# Minibinder mutations at the interface with UbiX

## The starting design and its pose

The starting design is a 65-residue minibinder directed at the flavin prenyltransferase UbiX. All structures and outcomes described here are computed, so every statement about binding rests on a prediction of the interface and none on a measurement.

Target sequence: MNRRLVVGISGASGILYGVRLLEVLRDVPGWESHLVISRAAVRTLALELPEWPLEDVQGLADFVHDVEDLSAPLASGTFRTHGMAVVPCSMKTLSAVAQGYGGNLLTRAADVALKERRRLVLVPRESPLHLGHLKNMLSVTEMGAILVPPVVSFYLRPQSVLEVVDHTVGKVLELFGLEHALFRHWG

Starting binder sequence: SEKEFKEFLEKEVEKILERVAKRNPEKVNKESKEKLYEFLEDFFKKNKGSIFFSFKGEKFYVERN

Predicted complex (target, then binder):
Amino acid sequence: MNRRLVVGISGASGILYGVRLLEVLRDVPGWESHLVISRAAVRTLALELPEWPLEDVQGLADFVHDVEDLSAPLASGTFRTHGMAVVPCSMKTLSAVAQGYGGNLLTRAADVALKERRRLVLVPRESPLHLGHLKNMLSVTEMGAILVPPVVSFYLRPQSVLEVVDHTVGKVLELFGLEHALFRHWG
Amino acid sequence: SEKEFKEFLEKEVEKILERVAKRNPEKVNKESKEKLYEFLEDFFKKNKGSIFFSFKGEKFYVERN
């Protein structure tokens, strides 16, 4: 039986983190990805990665769901998943999760993950931060979400942007028991 | 009935996989068939209605009346 990971991509800088997570998951036996990409993230994709057409990013996932389709299976707790990663997680998405406001499929799927006690991992990207951002981060953490800010670990001496990205993607994968997936991609 | 449900699922999965195979035959295998069947089964065992989704790079609409 395949394990389902919901992957949300929201409108914060760092779309490459989401794309890279999908690339790694594509080749993991026994796992399938369910992509929801926000409208803001589509715009950020075009700005940050113009060499990546939206259809190519969507093609990395096993399934893609429309962010506006609240009738999709992801909107219901009875559709079983092994959790959700939001990569990157915008401050708008963070605040919606903190308040339990599922106004679109991406935020609704995150809300479902929390209420069903499934793992929810958020990769928040914003700098600088103000008090409202920090309060929302505290709130989702108290609700059981795990924050993985994309902090660069310079002591690992990265030699490329992709190595920096893979360190954060590796942390996300570890939280789902998938740390070995990166080794398959590098040999 | 449960028999009618299984026949519905088998019919819809077959139609989807045939369309995927026409464009990307390498994306149709035992694993992709199982993913699709379980996805539709999990949704439609509690719902009559319709679903839109993309699978293997193509868009689909499936309805259970």
């Amino acid at each position: 039986m395949n394990r389902r990971l919901v992957v949300g991509i929201s409108g914060a800088s760092g779309i490459l983190y989401g794309v890279r997570l999908l690339e790694v998951l594509r080749d993991v036996p026994g796992w399938e990805s369910h992509l929801v990409i926000s409208r803001a993230a589509v715009r950020t994709l075009a700005l940050e990665l113009p060499e990546w057409p939206l259809e190519d990013v969507q093609g990395l996932a096993d399934f893609v769901h429309d962010v506006e389709d609240l009738s999709a299976p992801l909107a219901s707790g009875t559709f079983r998943t092994h959790g959700m990663a939001v990569v990157p997680c915008s401050m708008k998405t963070l605040s919606a999760v903190a308040q339990g406001y599922g106004g679109n499929l991406l935020t609704r799927a995150a809300d479902v993950a929390l209420k069903e006690r499934r793992r929810l991992v958020l990769v928040p990207r914003e700098s600088p931060l103000h008090l409202g951002h920090l309060k929302n981060m505290l709130s989702v953490t108290e609700m059981g979400a795990i924050l993985v800010p994309p902090v660069v670990s310079f002591y690992l001496r990265p030699q490329s942007v992709l190595e920096v990205v893979d360190h954060t993607v590796g942390k996300v994968l570890e939280l789902f028991g998938l740390e070995h997936a990166l080794f398959r991609h590098w040999g | 009935s449960e028999k009618e449900f299984k026949e519905f699922l088998e019919k819809e999965v077959e139609k989807i996989l045939e369309r995927v195979a026409k464009r990307n035959p390498e994306k149709v295998n035992k694993e992709s068939k199982e993913k699709l069947y379980e996805f539709l089964e999990d949704f439609f065992k509690k719902n009559k209605g319709s679903i839109f989704f993309s699978f293997k790079g193509e868009k689909f609409y499936v309805e259970r009346n």

The binder engages the target mainly through its helix 2 and strand 1. The strand pairs with a target strand, with backbone hydrogen bonds from binder Ser54 to target Val64 and, in the following loop, from binder Lys56 to target Asp62. Binder Phe39, Phe53 and Phe55 gather around target Phe63, while Phe43 and Ile51 lie against target Pro73. Salt bridges join binder Lys35 and Lys56 to target Asp62, and binder Asp42 to target Arg4.

Each design carries one new mutation in the binder and is compared with the current lead, the best design up to that point. The starting design is the initial lead.

## Strand 1 and the adjoining loop

F52R puts arginine in place of a strand 1 phenylalanine that only grazes target Asp69. It yields a binder predicted to grip the target far less firmly than the current lead, and no reliable complex emerges. Arginine might seem a natural partner for an aspartate, but the nearby charge brings no evident benefit, and the sparse contacts at this position do not explain the loss.

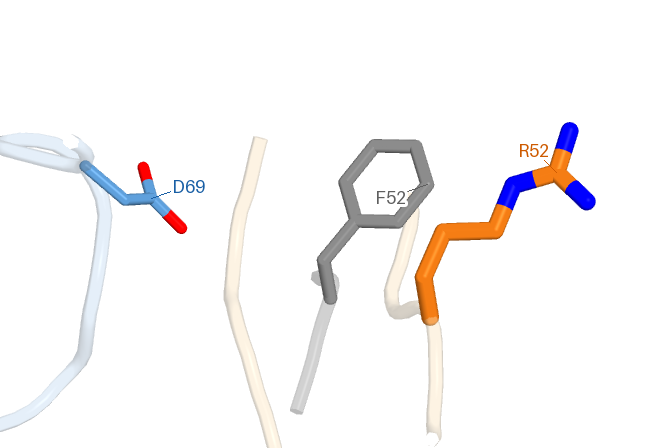
F52R near target Asp69, with the variant laid onto the earlier design's pose, the old side chain in gray, the new one in orange and target residues in blue. Here and below, any dashes link polar atoms that lie close in one sampled model; a bond that most other predictions lack is treated as absent in the text.

F55Y adds a hydroxyl to the strand 1 ring that rests against target Phe63. The mutation is predicted to be highly detrimental to binding relative to the current lead. The variant cannot be placed on the target with confidence. One possible reason is that this spot needs a wholly nonpolar side chain, since a hydroxyl shielded from water is costly unless it finds a hydrogen-bond partner.

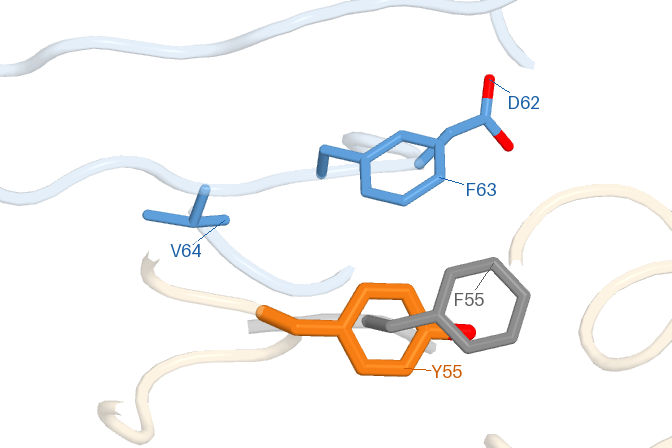
F55Y beside target Asp62, Phe63 and Val64.

F53L exchanges another ring in contact with target Phe63 for leucine. If this mutation is made, the current lead is expected to remain the better binder by a wide margin. The modelled binding mode becomes uncertain. Leucine is still hydrophobic, which suggests that the size or flat face of phenylalanine matters here.

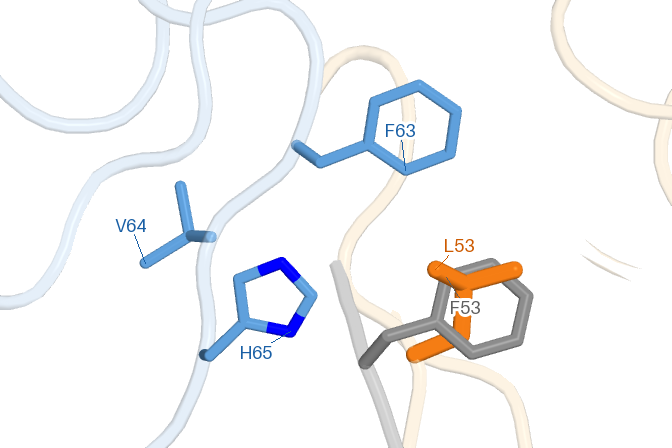
F53L laid onto the earlier design's pose, with target Phe63, Val64 and His65.

K56L replaces the loop lysine that meets target Asp62 through both a salt bridge and a backbone hydrogen bond. In the prediction, it leaves the binder holding the target much less tightly than the current lead, with no dependable pose. Leucine could in principle keep the backbone bond, but it has no charge to offer the aspartate, so loss of the ion pair is the likely cause.

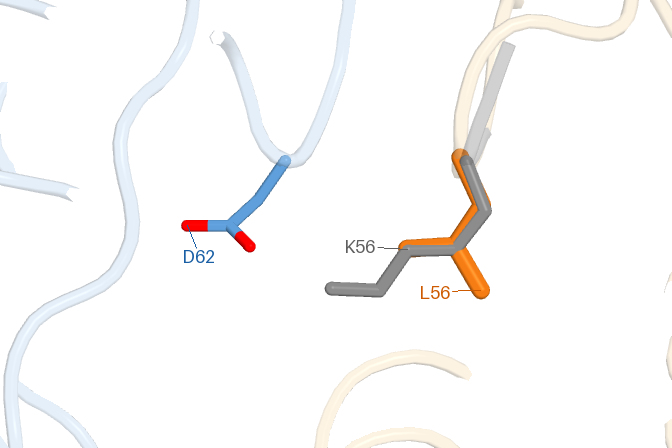
K56L next to target Asp62.

## Around target Asp62, Phe63 and Val64

K35Y alters a helix 2 lysine that lies along target Asn2, Glu32, Asp62 and Phe63 and forms a salt bridge with Asp62. It yields a binder with a far weaker predicted grip than the current lead. No well-defined complex is obtained. Tyrosine removes a positive charge from an acidic patch, and its rigid ring may fit poorly where a flexible chain lay.

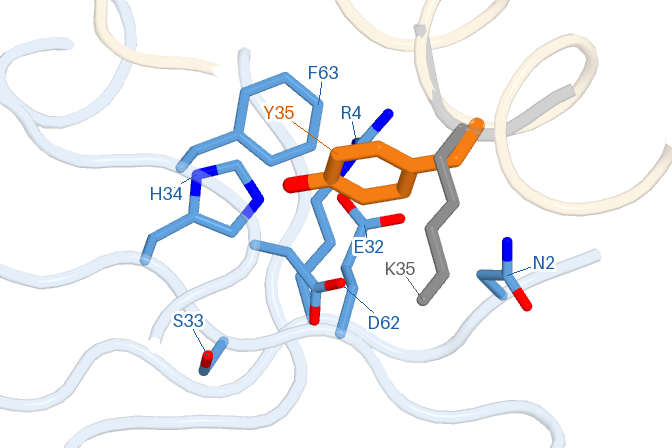
K35Y laid onto the earlier design's pose, among target residues including Asn2, Glu32, Asp62 and Phe63.

S54Q lengthens the strand 1 residue that touches target Val64 and hydrogen-bonds to it backbone to backbone. Relative to the current lead, the mutation is predicted to benefit binding, and this design becomes the lead. Gln54 makes the same kinds of contact as serine, so no new interaction accounts for the gain. The longer side chain may cover Val64 more fully.

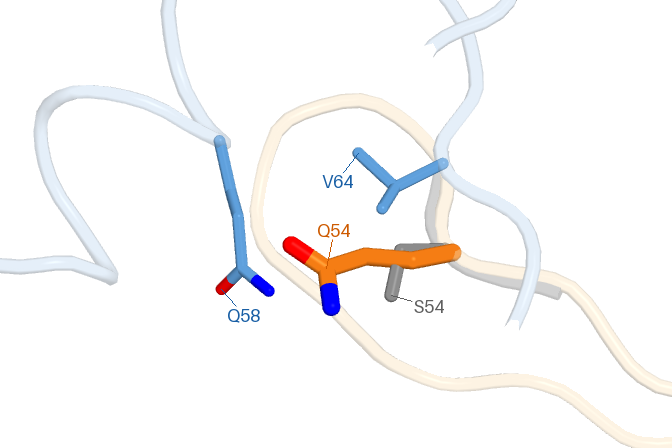
S54Q with target Gln58 and Val64.

K35H returns to Lys35, which in the new lead contacts target Glu32 and Phe63, forms its salt bridge with Asp62 and hydrogen-bonds to the backbone of Trp31. With histidine here, the current lead is expected to be much the better binder. His35 hydrogen-bonds to target Asn2 and still touches Glu32, but loses Trp31, Asp62 and Phe63. Shorter than lysine and mostly uncharged at neutral pH, histidine apparently cannot make up for the salt bridge with its new bond.

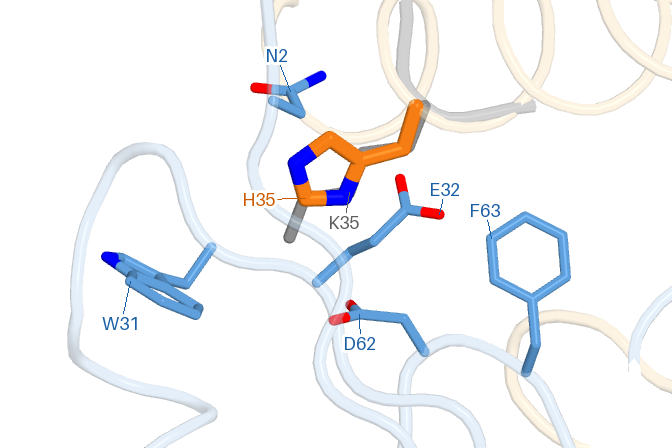
K35H with target Asn2, Trp31, Glu32, Asp62 and Phe63.

F55K introduces a charged chain where binder Phe55 meets target Phe63. It probably leaves the binder attached far less tightly than the current lead, according to a prediction that finds no convincing pose. Although target Asp62 is close by, lysine fails as a substitute just as tyrosine does. Both results fit a need for a nonpolar ring against Phe63.

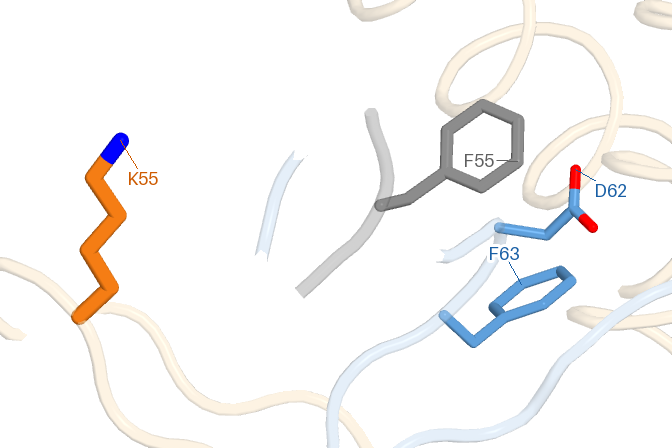
F55K laid onto the earlier design's pose, near target Asp62 and Phe63.

## The surface around target Pro73

I51V trims one carbon from the strand 1 isoleucine that sits against target Pro73. It yields a binder predicted to grip the target more firmly than the current lead, and is carried forward together with S54Q. Val51 keeps the Pro73 contact. Elsewhere, binder Asp42 gains a salt bridge with target Arg80, while binder Lys35 loses its hydrogen bond to the Trp31 backbone. Valine preserves the β-branched shape that suits a strand, and its smaller size may let the binder settle into a position that favors the new ion pair.

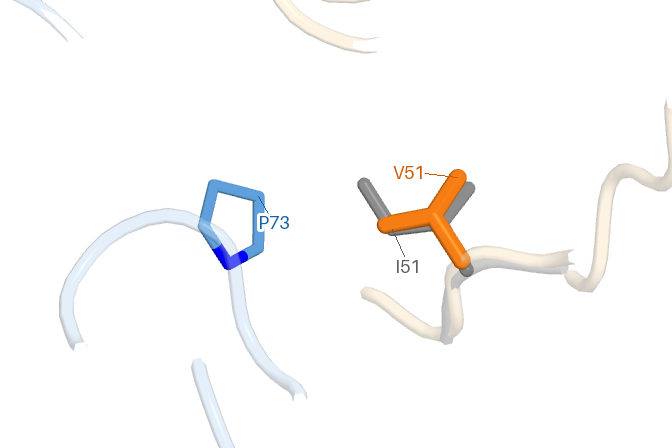
I51V against target Pro73.

F39I changes the helix 2 residue at the center of the interface, whose ring contacts target His34, Phe63, His65, Pro73 and Phe79. The mutation is expected to be severely detrimental to binding relative to the current lead. The variant has no trustworthy placement on the target. Isoleucine is probably too small, and of the wrong shape, to span this largely aromatic pocket.

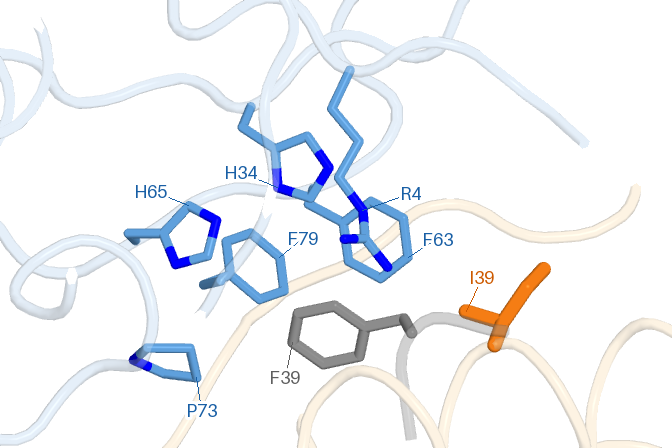
F39I amid target Arg4, His34, Phe63, His65, Pro73 and Phe79.

## Helix 2 and the neighboring strand

K35I places a branched hydrocarbon where the lysine runs past target Asn2, Glu32 and Phe63 and pairs with Asp62. If it is adopted, the current lead is predicted to be the better binder, though by less than with tyrosine or histidine. Ile35 touches all the same residues but cannot form the salt bridge. Binder Glu38 also loses a hydrogen bond to the backbone of target Asn2, and binder Lys46 loses contact with target Thr78. The milder penalty suggests that lysine contributes through its aliphatic stem as well as its charge, and that isoleucine replaces only the stem.

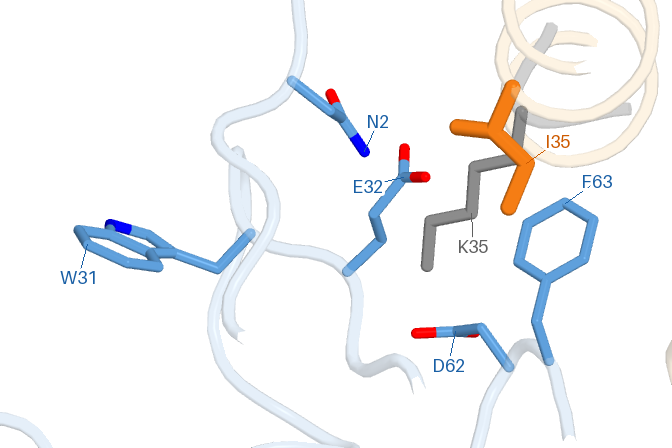
K35I with target Asn2, Trp31, Glu32, Asp62 and Phe63.

Q54I swaps the glutamine paired with target Val64 for isoleucine. In the prediction, it leaves the binder holding the target about as tightly as the current lead, which is retained. Ile54 keeps both the backbone hydrogen bond and the contact with Val64, although the bond from binder Glu38 to target Asn2 disappears. Since a polar and a nonpolar residue do equally well, their shared advantage over serine may simply be greater bulk.

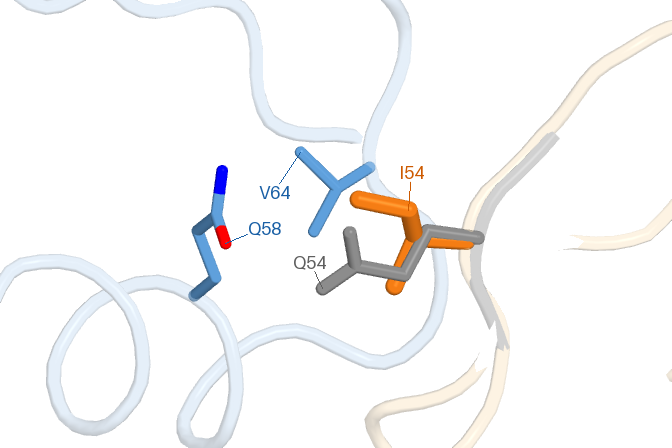
Q54I with target Gln58 and Val64.

K35A removes most of the side chain that reaches target Asn2, Glu32, Asp62 and Phe63. It yields a binder computed to grip the target far less firmly than the current lead. Ala35 only brushes Asn2, Glu32 and Phe63, and no longer reaches Asp62. Binder Glu31 gains a hydrogen bond to the backbone of target Gly30, and binder Lys56 recovers the backbone bond to Asp62 seen in the starting design. However, the Glu38 bond to Asn2 and the Asp42 salt bridge with Arg80 are lost. Alanine supplies neither stem nor charge, which plausibly explains why it fares worse than isoleucine.

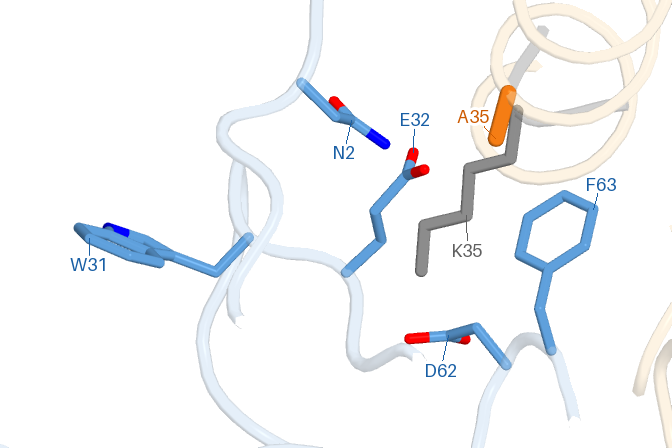
K35A with target Asn2, Trp31, Glu32, Asp62 and Phe63.

F39K puts lysine in place of the ring surrounded by target His34, Phe63, His65, Pro73 and Phe79. Relative to the current lead, it is predicted to be very harmful to binding, and the complex is again poorly defined. Like isoleucine, lysine lacks a broad aromatic face, and it would also bring a charge into a mostly nonpolar pocket.

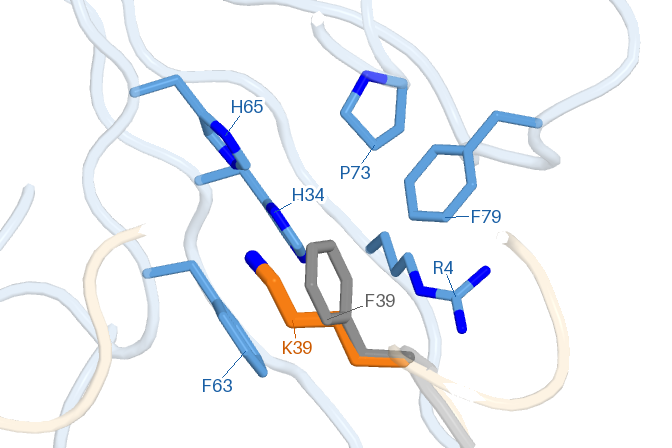
F39K laid onto the earlier design's pose, amid target Arg4, His34, Phe63, His65, Pro73 and Phe79.

F52N substitutes asparagine for the strand 1 phenylalanine that makes only glancing contact with target Asp69. With this mutation, the current lead is expected to be outperformed as a binder, and the new design takes its place. Asn52 lightly touches target His65 and Asp69, while binder Glu38 loses its bond to Asn2 and binder Lys46 its contact with Thr78. These changes do not explain the gain. Given the result with arginine in the starting design, a compact, neutral side chain may suit this edge better than a long, charged one.

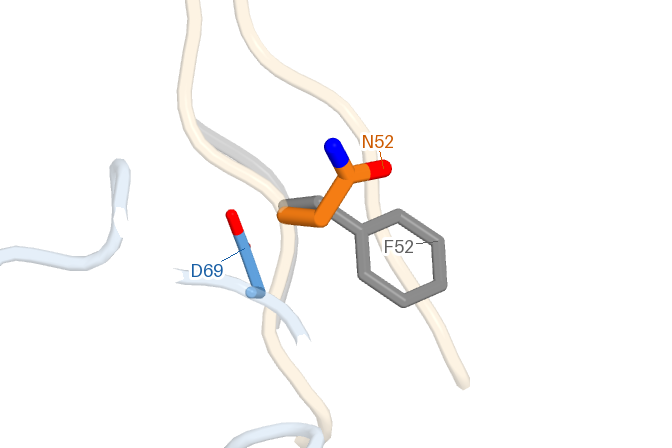
F52N near target Asp69.

## What the target favors in a binder

The best design overall combines S54Q, I51V and F52N. It is predicted to bind far better than the starting design, and its interface is modelled with confidence.

Final binder sequence: SEKEFKEFLEKEVEKILERVAKRNPEKVNKESKEKLYEFLEDFFKKNKGSVNFQFKGEKFYVERN

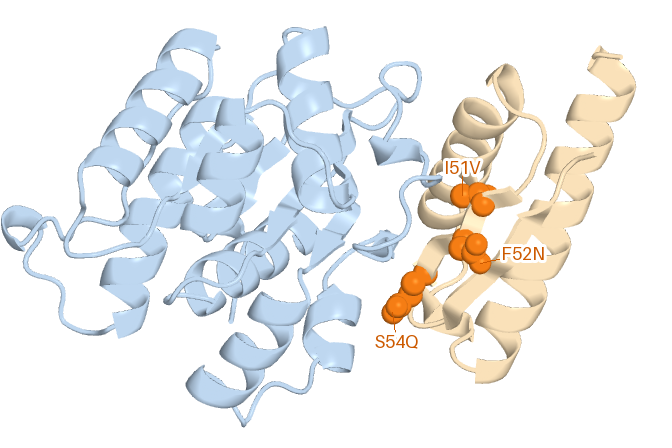
The final complex, with the target in pale blue, the binder in pale orange and the side chains that differ from the start as orange spheres.

The predictions favor an aromatic core around target Phe63. Binder Phe39 fills the main pocket, and Phe53 and Phe55 meet Phe63 from the strand. Aliphatic residues at 39 or 53, lysine at 39 or 55, and even an added hydroxyl at 55 are all strongly disfavored.

Beside this core, the predictions favor lysines at binder positions 35 and 56 to pair with target Asp62. Position 35 appears to need both a slender aliphatic stem and a positive tip. In the final complex, binder Asp42 forms salt bridges with target Arg4 and Arg80, and Phe43 rests on target Pro73, although neither position is tested by mutation.

The predicted gains all lie along strand 1, with its backbone pairing to target Val64 intact. Position 51 favors valine over isoleucine against Pro73, position 54 accepts glutamine or isoleucine as a larger replacement for serine, and peripheral position 52 favors asparagine and disfavors arginine.